# Comparing antibody variants against an S4 domain protein

The target is an RNA-binding S4 domain-containing protein from Sphingomonadales.

Target sequence: MSSGGSGESQRVDKFLWFSRLTKTRGEAQALAESRRLRIDGRVVSRPSALVRPGSVLAFTRFGKVRIVRVDILPTRRGSATDSQLLYSDLTQD

Starting antibody Fv, with heavy (HC) and light (LC) chains each numbered sequentially: VH: EVQLVQSGAEVKKPGESLKISCKGSGYTFTNYWIGWVRQMPGKGLEWMGMINPGDSDTRYSPSFQGQVTISADKSITTAYLQWSSLKASDTAMYYCARSRNILFIGENVPWGQGTLVTVSS VL: DIVMTQTPLSSPVTLGQPASISCRSSQSAKGDIANGRYSWLQQRPGQPPRLLIYKNSLRASGVPDRFSGSGAGTDFTLKISRVEAEDVGVYYCMQAGDDPITFGGGTKVEIK

Co-folded model of the target and the binder:
């Protein structure tokens, strides 16, 4: 995709890995392939499913549901601190 | 409803110890950081530090390192701010806040009502 | 430490008129998150602070849309499009992501 296109998007497996919501990209791929991941309420099965700023992701980690809104699409896997700026946690305990 | 309820106002003398509390309810205590903020009379806000009660990861702003102790007791969902020897300059309002992240930003970042600590001879 | 400088110190405003508060940080944020480290807090008289705006421009839950944030680099602005009586208080800018978290000195909004 050229850099001149309107609206940016990113594969969900890259986003989960870059944002440190998963420890590895393989873990992110497994979440999608096992249908444990929703994007905007829809279950996805492909790690290549796209997210954009505003996309809402729901998945389960450590027995708890996580619900996050994508805020910034990163270009690389950043620090633990910086990765917390990439999304807003919407989970209600 | 999520609530952070802080302990009542304190009047102390210099040199005395003090431990004030912030009790969280309405959420899973160990899933969130608790931060502490000082506001001296008539002044702005100062970040003191924070704790993750889930693993006891505790972080201090440099100007408060060694000056206070931040702790938590997850069995009673309570975070603490503690001085071993109070100074008159510790007179302030102290707030706790809760956050999913170490940046204390997001859709829902509730604050406690504050604890006024007065230290005078 | 990142120094956050707010102007003005006091902003008397007529009800229904706009207010604008500026904040300048001593250093620019870097990388993917360059425009995401800044927030605004509101402290009404006698109340604890309340997060209004985070990541420069996102409203926290329950914050009316008359509050908006903008800015890039080192210069950041909070605007209130139509000031209401309940908006009286002190507003603080905040930066997070550079340790420690630091706040501006505050801007008092009051009705004239």
């Amino acid at each position: 995709m050229s850099s001149g296109g309107s609206g940016e998007s990113q594969r969900v497996d890259k986003f989960l890995w870059f944002s440190r919501l998963t420890k590895t990209r393989g873990e992110a791929q497994a979440l999608a392939e096992s249908r444990r991941l929703r994007i905007d309420g829809r279950v996805v099965s492909r790690p290549s499913a796209l997210v954009r700023p505003g996309s809402v992701l729901a998945f389960t980690r450590f027995g708890k549901v996580r619900i996050v809104r994508v805020d910034i699409l990163p270009t690389r896997r950043g620090s633990a601190t910086d990765s917390q700026l990439l999304y807003s946690d919407l989970t209600q305990d | 409803e999520v609530q952070l309820v802080q302990s009542g106002a304190e009047v102390k003398k210099p040199g005395e110890s003090l431990k004030i509390s912030c009790k969280g309810s309405g959420y899973t205590f160990t899933n969130y950081w608790i931060g502490w903020v000082r506001q001296m009379p008539g002044k702005g806000l100062e970040w003191m530090g924070m704790i993750n009660p889930g693993d006891s990861d505790t972080r201090y702003s440099p100007s408060f390192q060694g000056q206070v102790t931040i702790s938590a007791d997850k069995s009673i969902t309570t975070a603490y701010l503690q001085w071993s020897s109070l100074k008159a300059s510790d007179t302030a309002m102290y707030y706790c806040a809760r956050s999913r992240n170490i940046l204390f930003i997001g859709e829902n970042v509730p604050w406690g009502q504050g604890t006024l600590v007065t230290v005078s001879s | 430490d990142i120094v956050m400088t707010q102007t003005p110190l006091s902003s008397p405003v007529t009800l229904g008129q706009p207010a604008s508060i500026s904040c300048r940080s001593s250093q620019s944020a870097k990388g993917d998150i360059a425009n995401g480290r800044y927030s605004w807090l509101q402290q009404r008289p006698g109340q604890p602070p309340r997060l209004l705006i985070y990541k420069n421009s996102l409203r926290a839950s329950g914050v009316p849309d008359r509050f908006s944030g903008s800015g890039a680099g080192t210069d950041f602005t909070l605007k209130i499009s139509r000031v209401e009586a309940e908006d009286v208080g002190v507003y603080y800018c905040m930066q997070a992501g550079d340790d420690p978290i630091t706040f501006g000195g505050g801007t008092k909004v009051e009705i004239k």

Every structure and effect on binding described here comes from computation rather than experiment.

## HC N101T and LC D32Y

HC N101 rests against target Q84, while LC D32 touches target P74 and hydrogen-bonds to T75. Are threonine and tyrosine, respectively, likely to hurt the interaction?

Result: No, predicted binding stays about the same. HC T101 still meets target Q84, and LC Y32 trades the T75 bonds for one to R76's backbone. HC I102 loses its bond to target Q84, so gains and losses may cancel. The starting design remains the incumbent, our best so far.

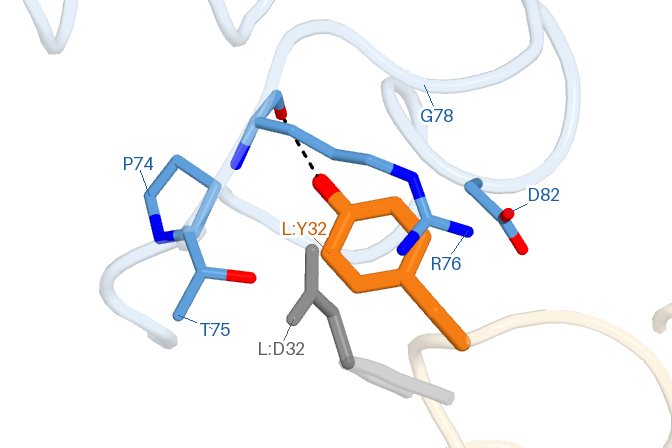
LC D32Y near target P74, R76 and D82, with the old binder overlaid on the new pose (old side chain gray, new orange, target blue). These views use one predicted model apiece and draw its polar contacts as dashes; the text counts only contacts that most of the models share.

## LC D32Y and LC G36L

The same tyrosine replacement now accompanies leucine at LC G36, which only grazes target L85. Is this variant a tighter or looser binder than the incumbent?

Result: Tighter, by prediction, and both replacements carry forward. LC L36 nestles against target I72 and L85, while LC Y32 meets P74 and R76. The added hydrophobic contact plausibly helps, though the leucine is not tested alone.

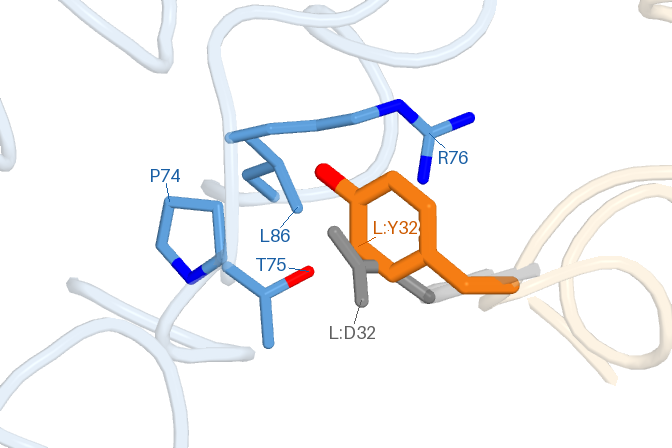
LC D32Y with target P74, T75, R76 and L86.

## LC I33Y

LC I33, in the first light-chain binding loop, lies against target D82, L85 and L86. Is tyrosine better, worse or the same?

Result: Predicted binding is better, making this the incumbent. LC Y33 contacts target I72, L85 and L86, a hydrophobic patch that probably suits its broad ring. Nearby, LC Y32 and LC R37 gain hydrogen bonds to the target.

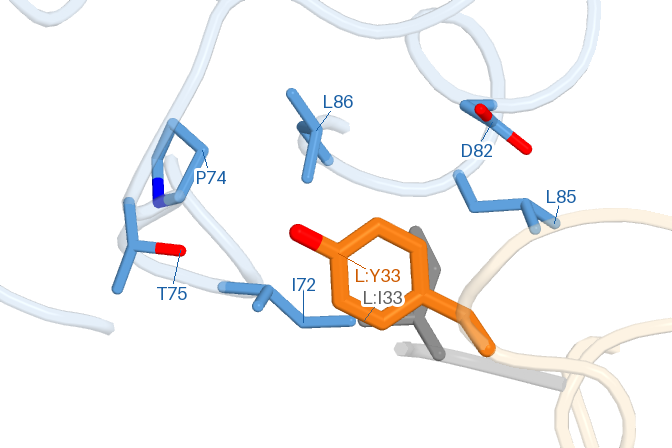
LC I33Y with target I72, D82, L85 and L86.

## LC Y54F

The framework residue LC Y54 hydrogen-bonds to target R69 and S88. Is binding worse or better with phenylalanine?

Result: Worse in the model, so the incumbent stays. LC F54 loses both bonds and only brushes target S88. Phenylalanine is tyrosine without the hydroxyl, which points to that group as the useful part.

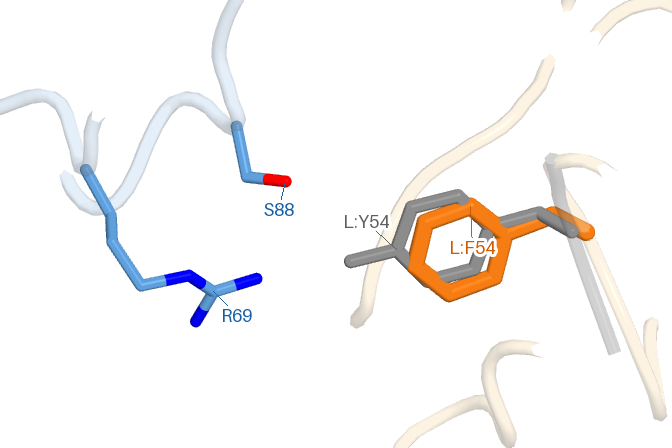
LC Y54F with target R69 and S88.

## LC Y32D and LC R37G

LC Y32 hydrogen-bonds to target R76 and D82. LC R37 forms a salt bridge with target D82 and contacts T81 and L85. Are aspartate and glycine here likely to hurt?

Result: Yes, predicted binding weakens, and neither is kept. LC D32 pairs with target R76 but sits near the negative D82, whose salt bridge disappears with the arginine. That uncompensated charge may explain the loss.

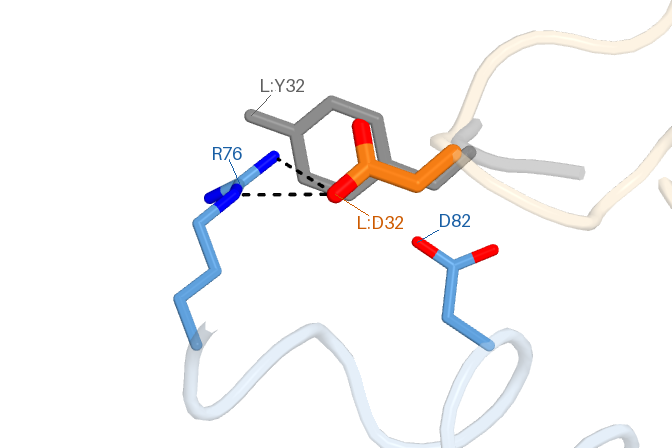
LC Y32D with target R76 and D82.

## HC R100K

HC R100, in the third heavy-chain loop, forms salt bridges with target D89 and D93, close to the positive R66. Does lysine make a tighter or looser binder?

Result: Much looser, by prediction. HC K100 still touches target D89 but makes neither bridge. Charge alone seems insufficient without arginine's reach and forked tip, and the arginine stays.

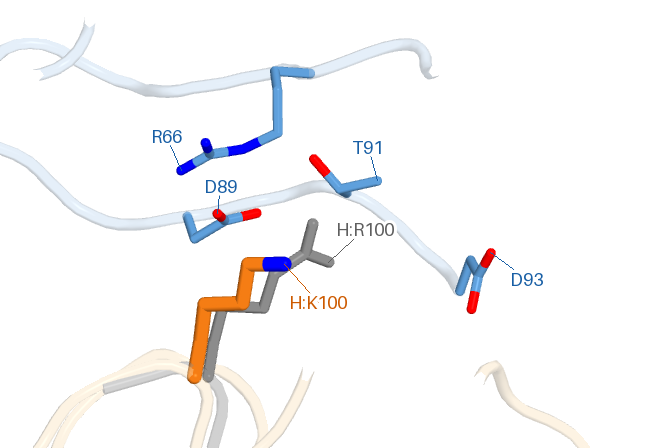
HC R100K with target R66, D89 and D93.

## HC R100A

Alanine cuts that same salt-bridging side chain down to a methyl group. Is this variant better, worse or the same as the incumbent?

Result: Computed binding is far worse. Both bridges vanish, and HC T28 and HC Y32 lose hydrogen bonds to target D93. Any relief from repulsion by target R66 apparently falls well short of compensating.

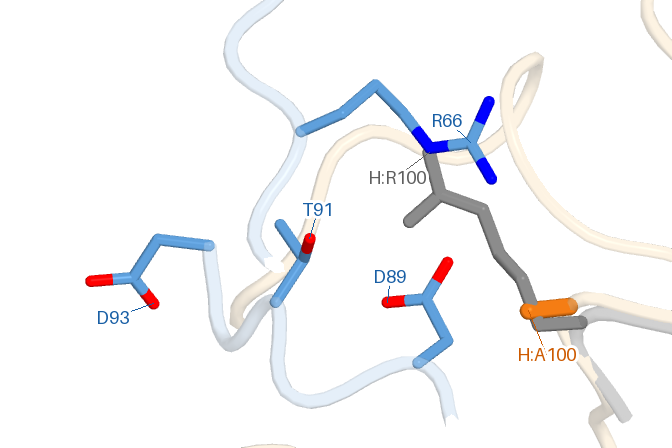
HC R100A with target R66, D89 and D93.

## LC Y33F and LC Y54S

LC Y33 covers target I72, L85 and L86, while LC Y54 bonds to R69 and S88. Is binding worse or better with phenylalanine and serine, respectively?

Result: Far worse in the model, so both tyrosines stay. LC F33 shifts toward target P74 and D82, keeping L86. LC S54 makes no lasting contact, suggesting that a hydroxyl needs a long enough side chain to deliver it.

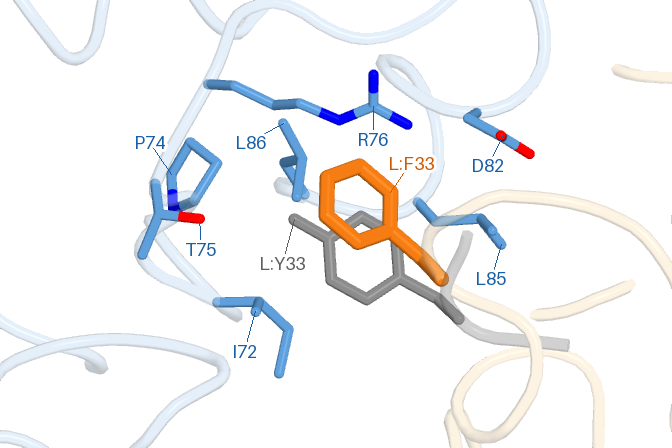
LC Y33F with target I72, P74, D82, L85 and L86.

## LC R37L

LC R37 pairs with target D82, hydrogen-bonds to T81 and leans on L85. Is leucine likely to hurt the interaction?

Result: Yes, predicted binding drops sharply, and the incumbent holds. LC L37 keeps only the contact with target L85. Hydrophobic contact apparently cannot substitute for the polar interactions.

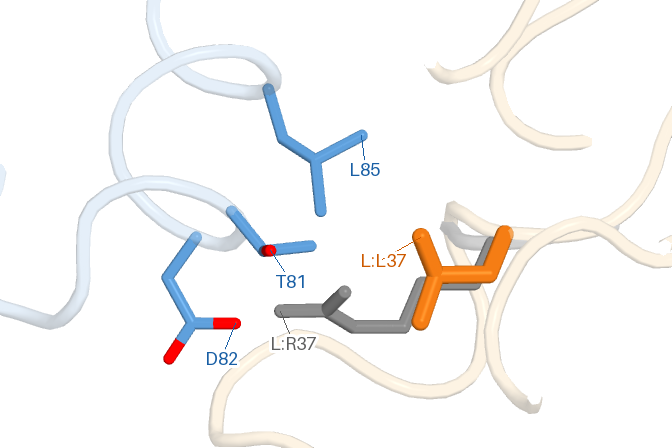
LC R37L with target T81, D82 and L85.

## HC T28I and LC Y54R

HC T28, in the first heavy-chain loop, hydrogen-bonds to target D93's backbone, and LC Y54 bonds to R69 and S88. Do isoleucine and arginine make a tighter or looser binder?

Result: Much looser, as modelled, and neither is kept. HC I28 touches target D93 without those bonds. LC R54 bonds to target S88 and pairs with D71, but approaches the positive R69, while LC Y33 leaves I72 and L85. Lost bonds, repulsion and disturbed packing could all contribute.

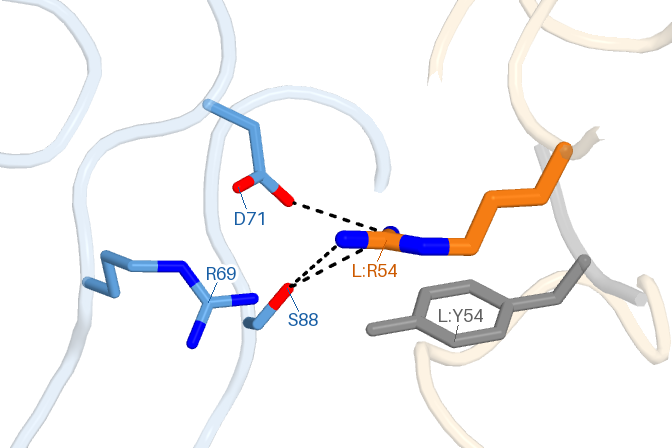
LC Y54R with target R69, D71 and S88.

## HC T28K and HC N31D

Both original residues hydrogen-bond to target D93, and HC N31 also bonds to K64. Is a lysine and aspartate pair better, worse or the same?

Result: Predicted binding is worse, leaving the incumbent in place. HC D31 forms a salt bridge with target K64, but HC K28 brings a like charge beside it. Neither holds target D93, and HC R100 loses its bridge there too, probably outweighing the gain.

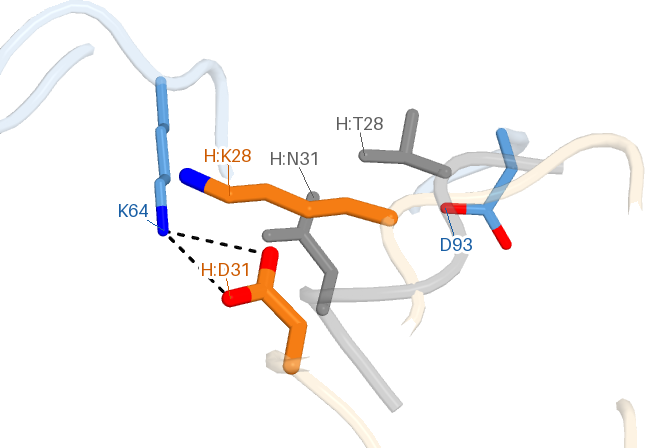
HC T28K and HC N31D with target K64 and D93.

## LC Y32D and LC R37K

LC Y32 contacts target R76 and D82, while LC R37 engages T81, D82 and L85. Is binding worse or better with aspartate and lysine?

Result: Better, by prediction, and this variant becomes the incumbent. LC D32 forms a salt bridge with target R76, while LC K37 keeps the D82 bridge and L85 contact. The same aspartate fares worse alongside LC G37, suggesting that it needs a positive neighbor to offset target D82.

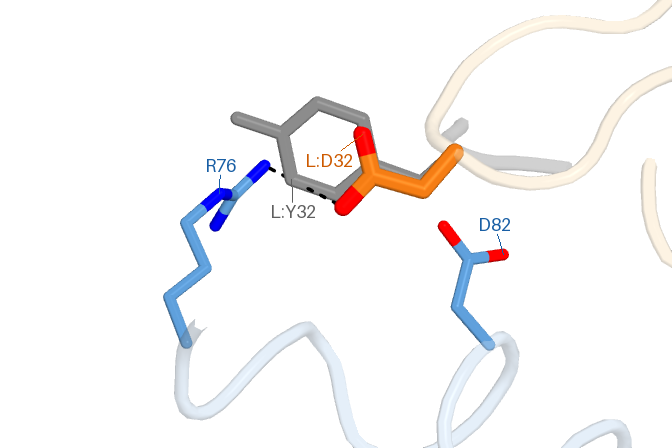
LC Y32D with target R76 and D82.

## HC R100Q and LC D32L

HC R100 now pairs with target D93, and LC D32 with target R76. Are the uncharged glutamine and leucine likely to hurt?

Result: Yes, computed binding is far worse, and neither is kept. The variant has no reliable modelled placement, so its contacts are unknown. Removing the salt-bridging charges is a plausible cause.

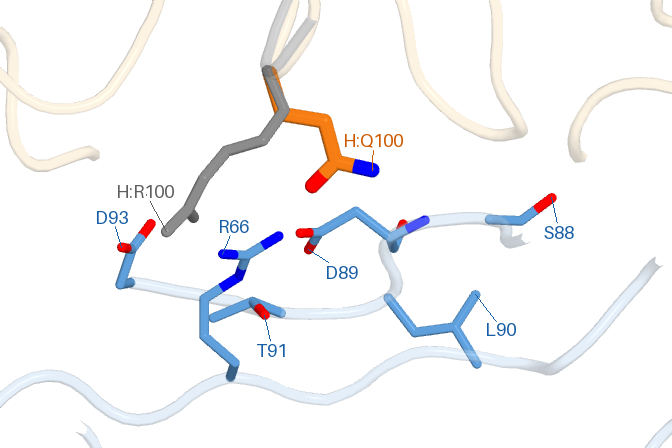
HC R100Q overlaid on the incumbent's pose, with target R66, D89 and D93.

## HC T28R and LC D32Y

HC T28 holds target D93's backbone, and LC D32 pairs with target R76. Do arginine and tyrosine make a tighter or looser binder?

Result: Much looser, by prediction, so the incumbent stays. The pose is too uncertain for contacts to explain why. Earlier tolerance of LC Y32 casts suspicion on HC R28, but the tyrosine is never tested alone alongside LC K37.

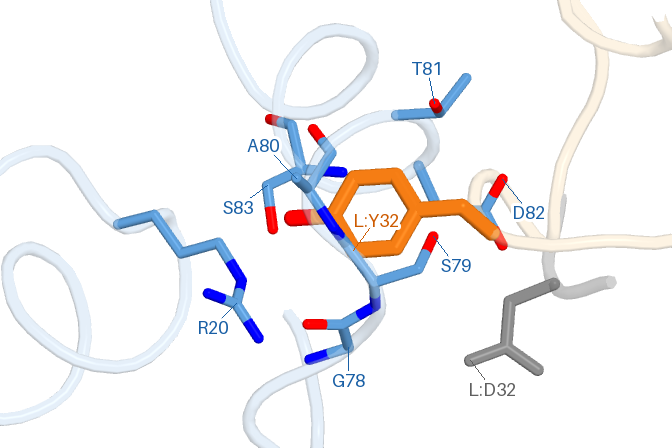
LC D32Y overlaid on the incumbent's pose, with target R20 and G78 through S83.

## LC Y33F and LC Y54V

LC Y33 sits on target I72, L85 and L86, and LC Y54 bonds to R69 and S88. Are phenylalanine and valine better, worse or the same?

Result: Predicted binding is far worse, and neither is kept. LC F33 leaves target I72 and L85, LC V54 makes no stable contact, and HC T28 loses D93. The missing LC Y54 bonds probably contribute, though the replacements' effects cannot be separated.

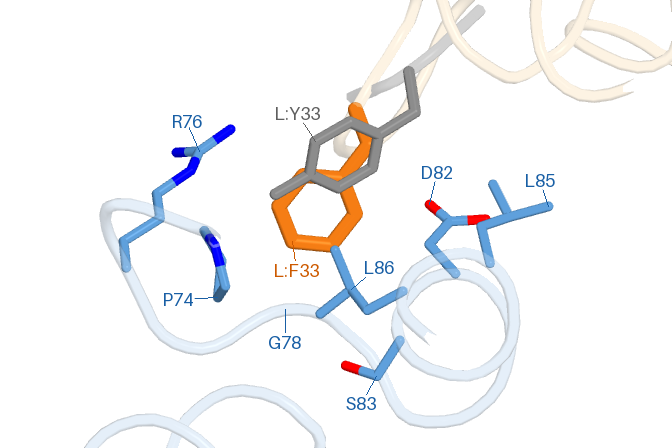
LC Y33F with target P74, G78, D82, L85 and L86.

## The design with LC I33Y, LC G36L and LC R37K

The best design overall carries these replacements, with LC D32 back as it began. Its modelled interface is confident, and it is predicted to bind far better than the starting antibody.

Final sequence: VH: EVQLVQSGAEVKKPGESLKISCKGSGYTFTNYWIGWVRQMPGKGLEWMGMINPGDSDTRYSPSFQGQVTISADKSITTAYLQWSSLKASDTAMYYCARSRNILFIGENVPWGQGTLVTVSS VL: DIVMTQTPLSSPVTLGQPASISCRSSQSAKGDYANLKYSWLQQRPGQPPRLLIYKNSLRASGVPDRFSGSGAGTDFTLKISRVEAEDVGVYYCMQAGDDPITFGGGTKVEIK

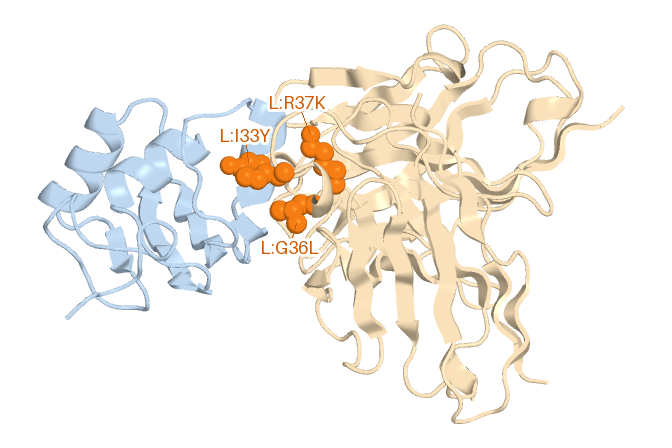
The final complex, with the target pale blue, the binder pale orange and side chains that differ from the start as orange spheres.

## What this target wants from a binder

The predictions favor bulky side chains over target I72, L85 and L86, supplied by LC Y33 and LC L36. Beside that patch, they favor a positive residue facing target D82, with LC K37 and LC D32 the best pairing tried.

They also favor arginine at HC 100, near target D89 and D93, and tyrosine at LC 54 to reach target R69 and S88. Small, neutral, polar residues at HC 28 and HC 31 appear to suit target D93, though that evidence comes from paired replacements. HC E107 and LC K55 form salt bridges with target R69 and D71, respectively, but are never varied.

The modelled results argue against removing the LC Y54 hydroxyl, leaving LC 37 uncharged or, more tentatively, placing positive charges beside target K64 and R69. Even conservative replacements depend on their setting: lysine stands in for arginine at LC 37 in the best design, yet sharply weakens predicted binding at HC 100.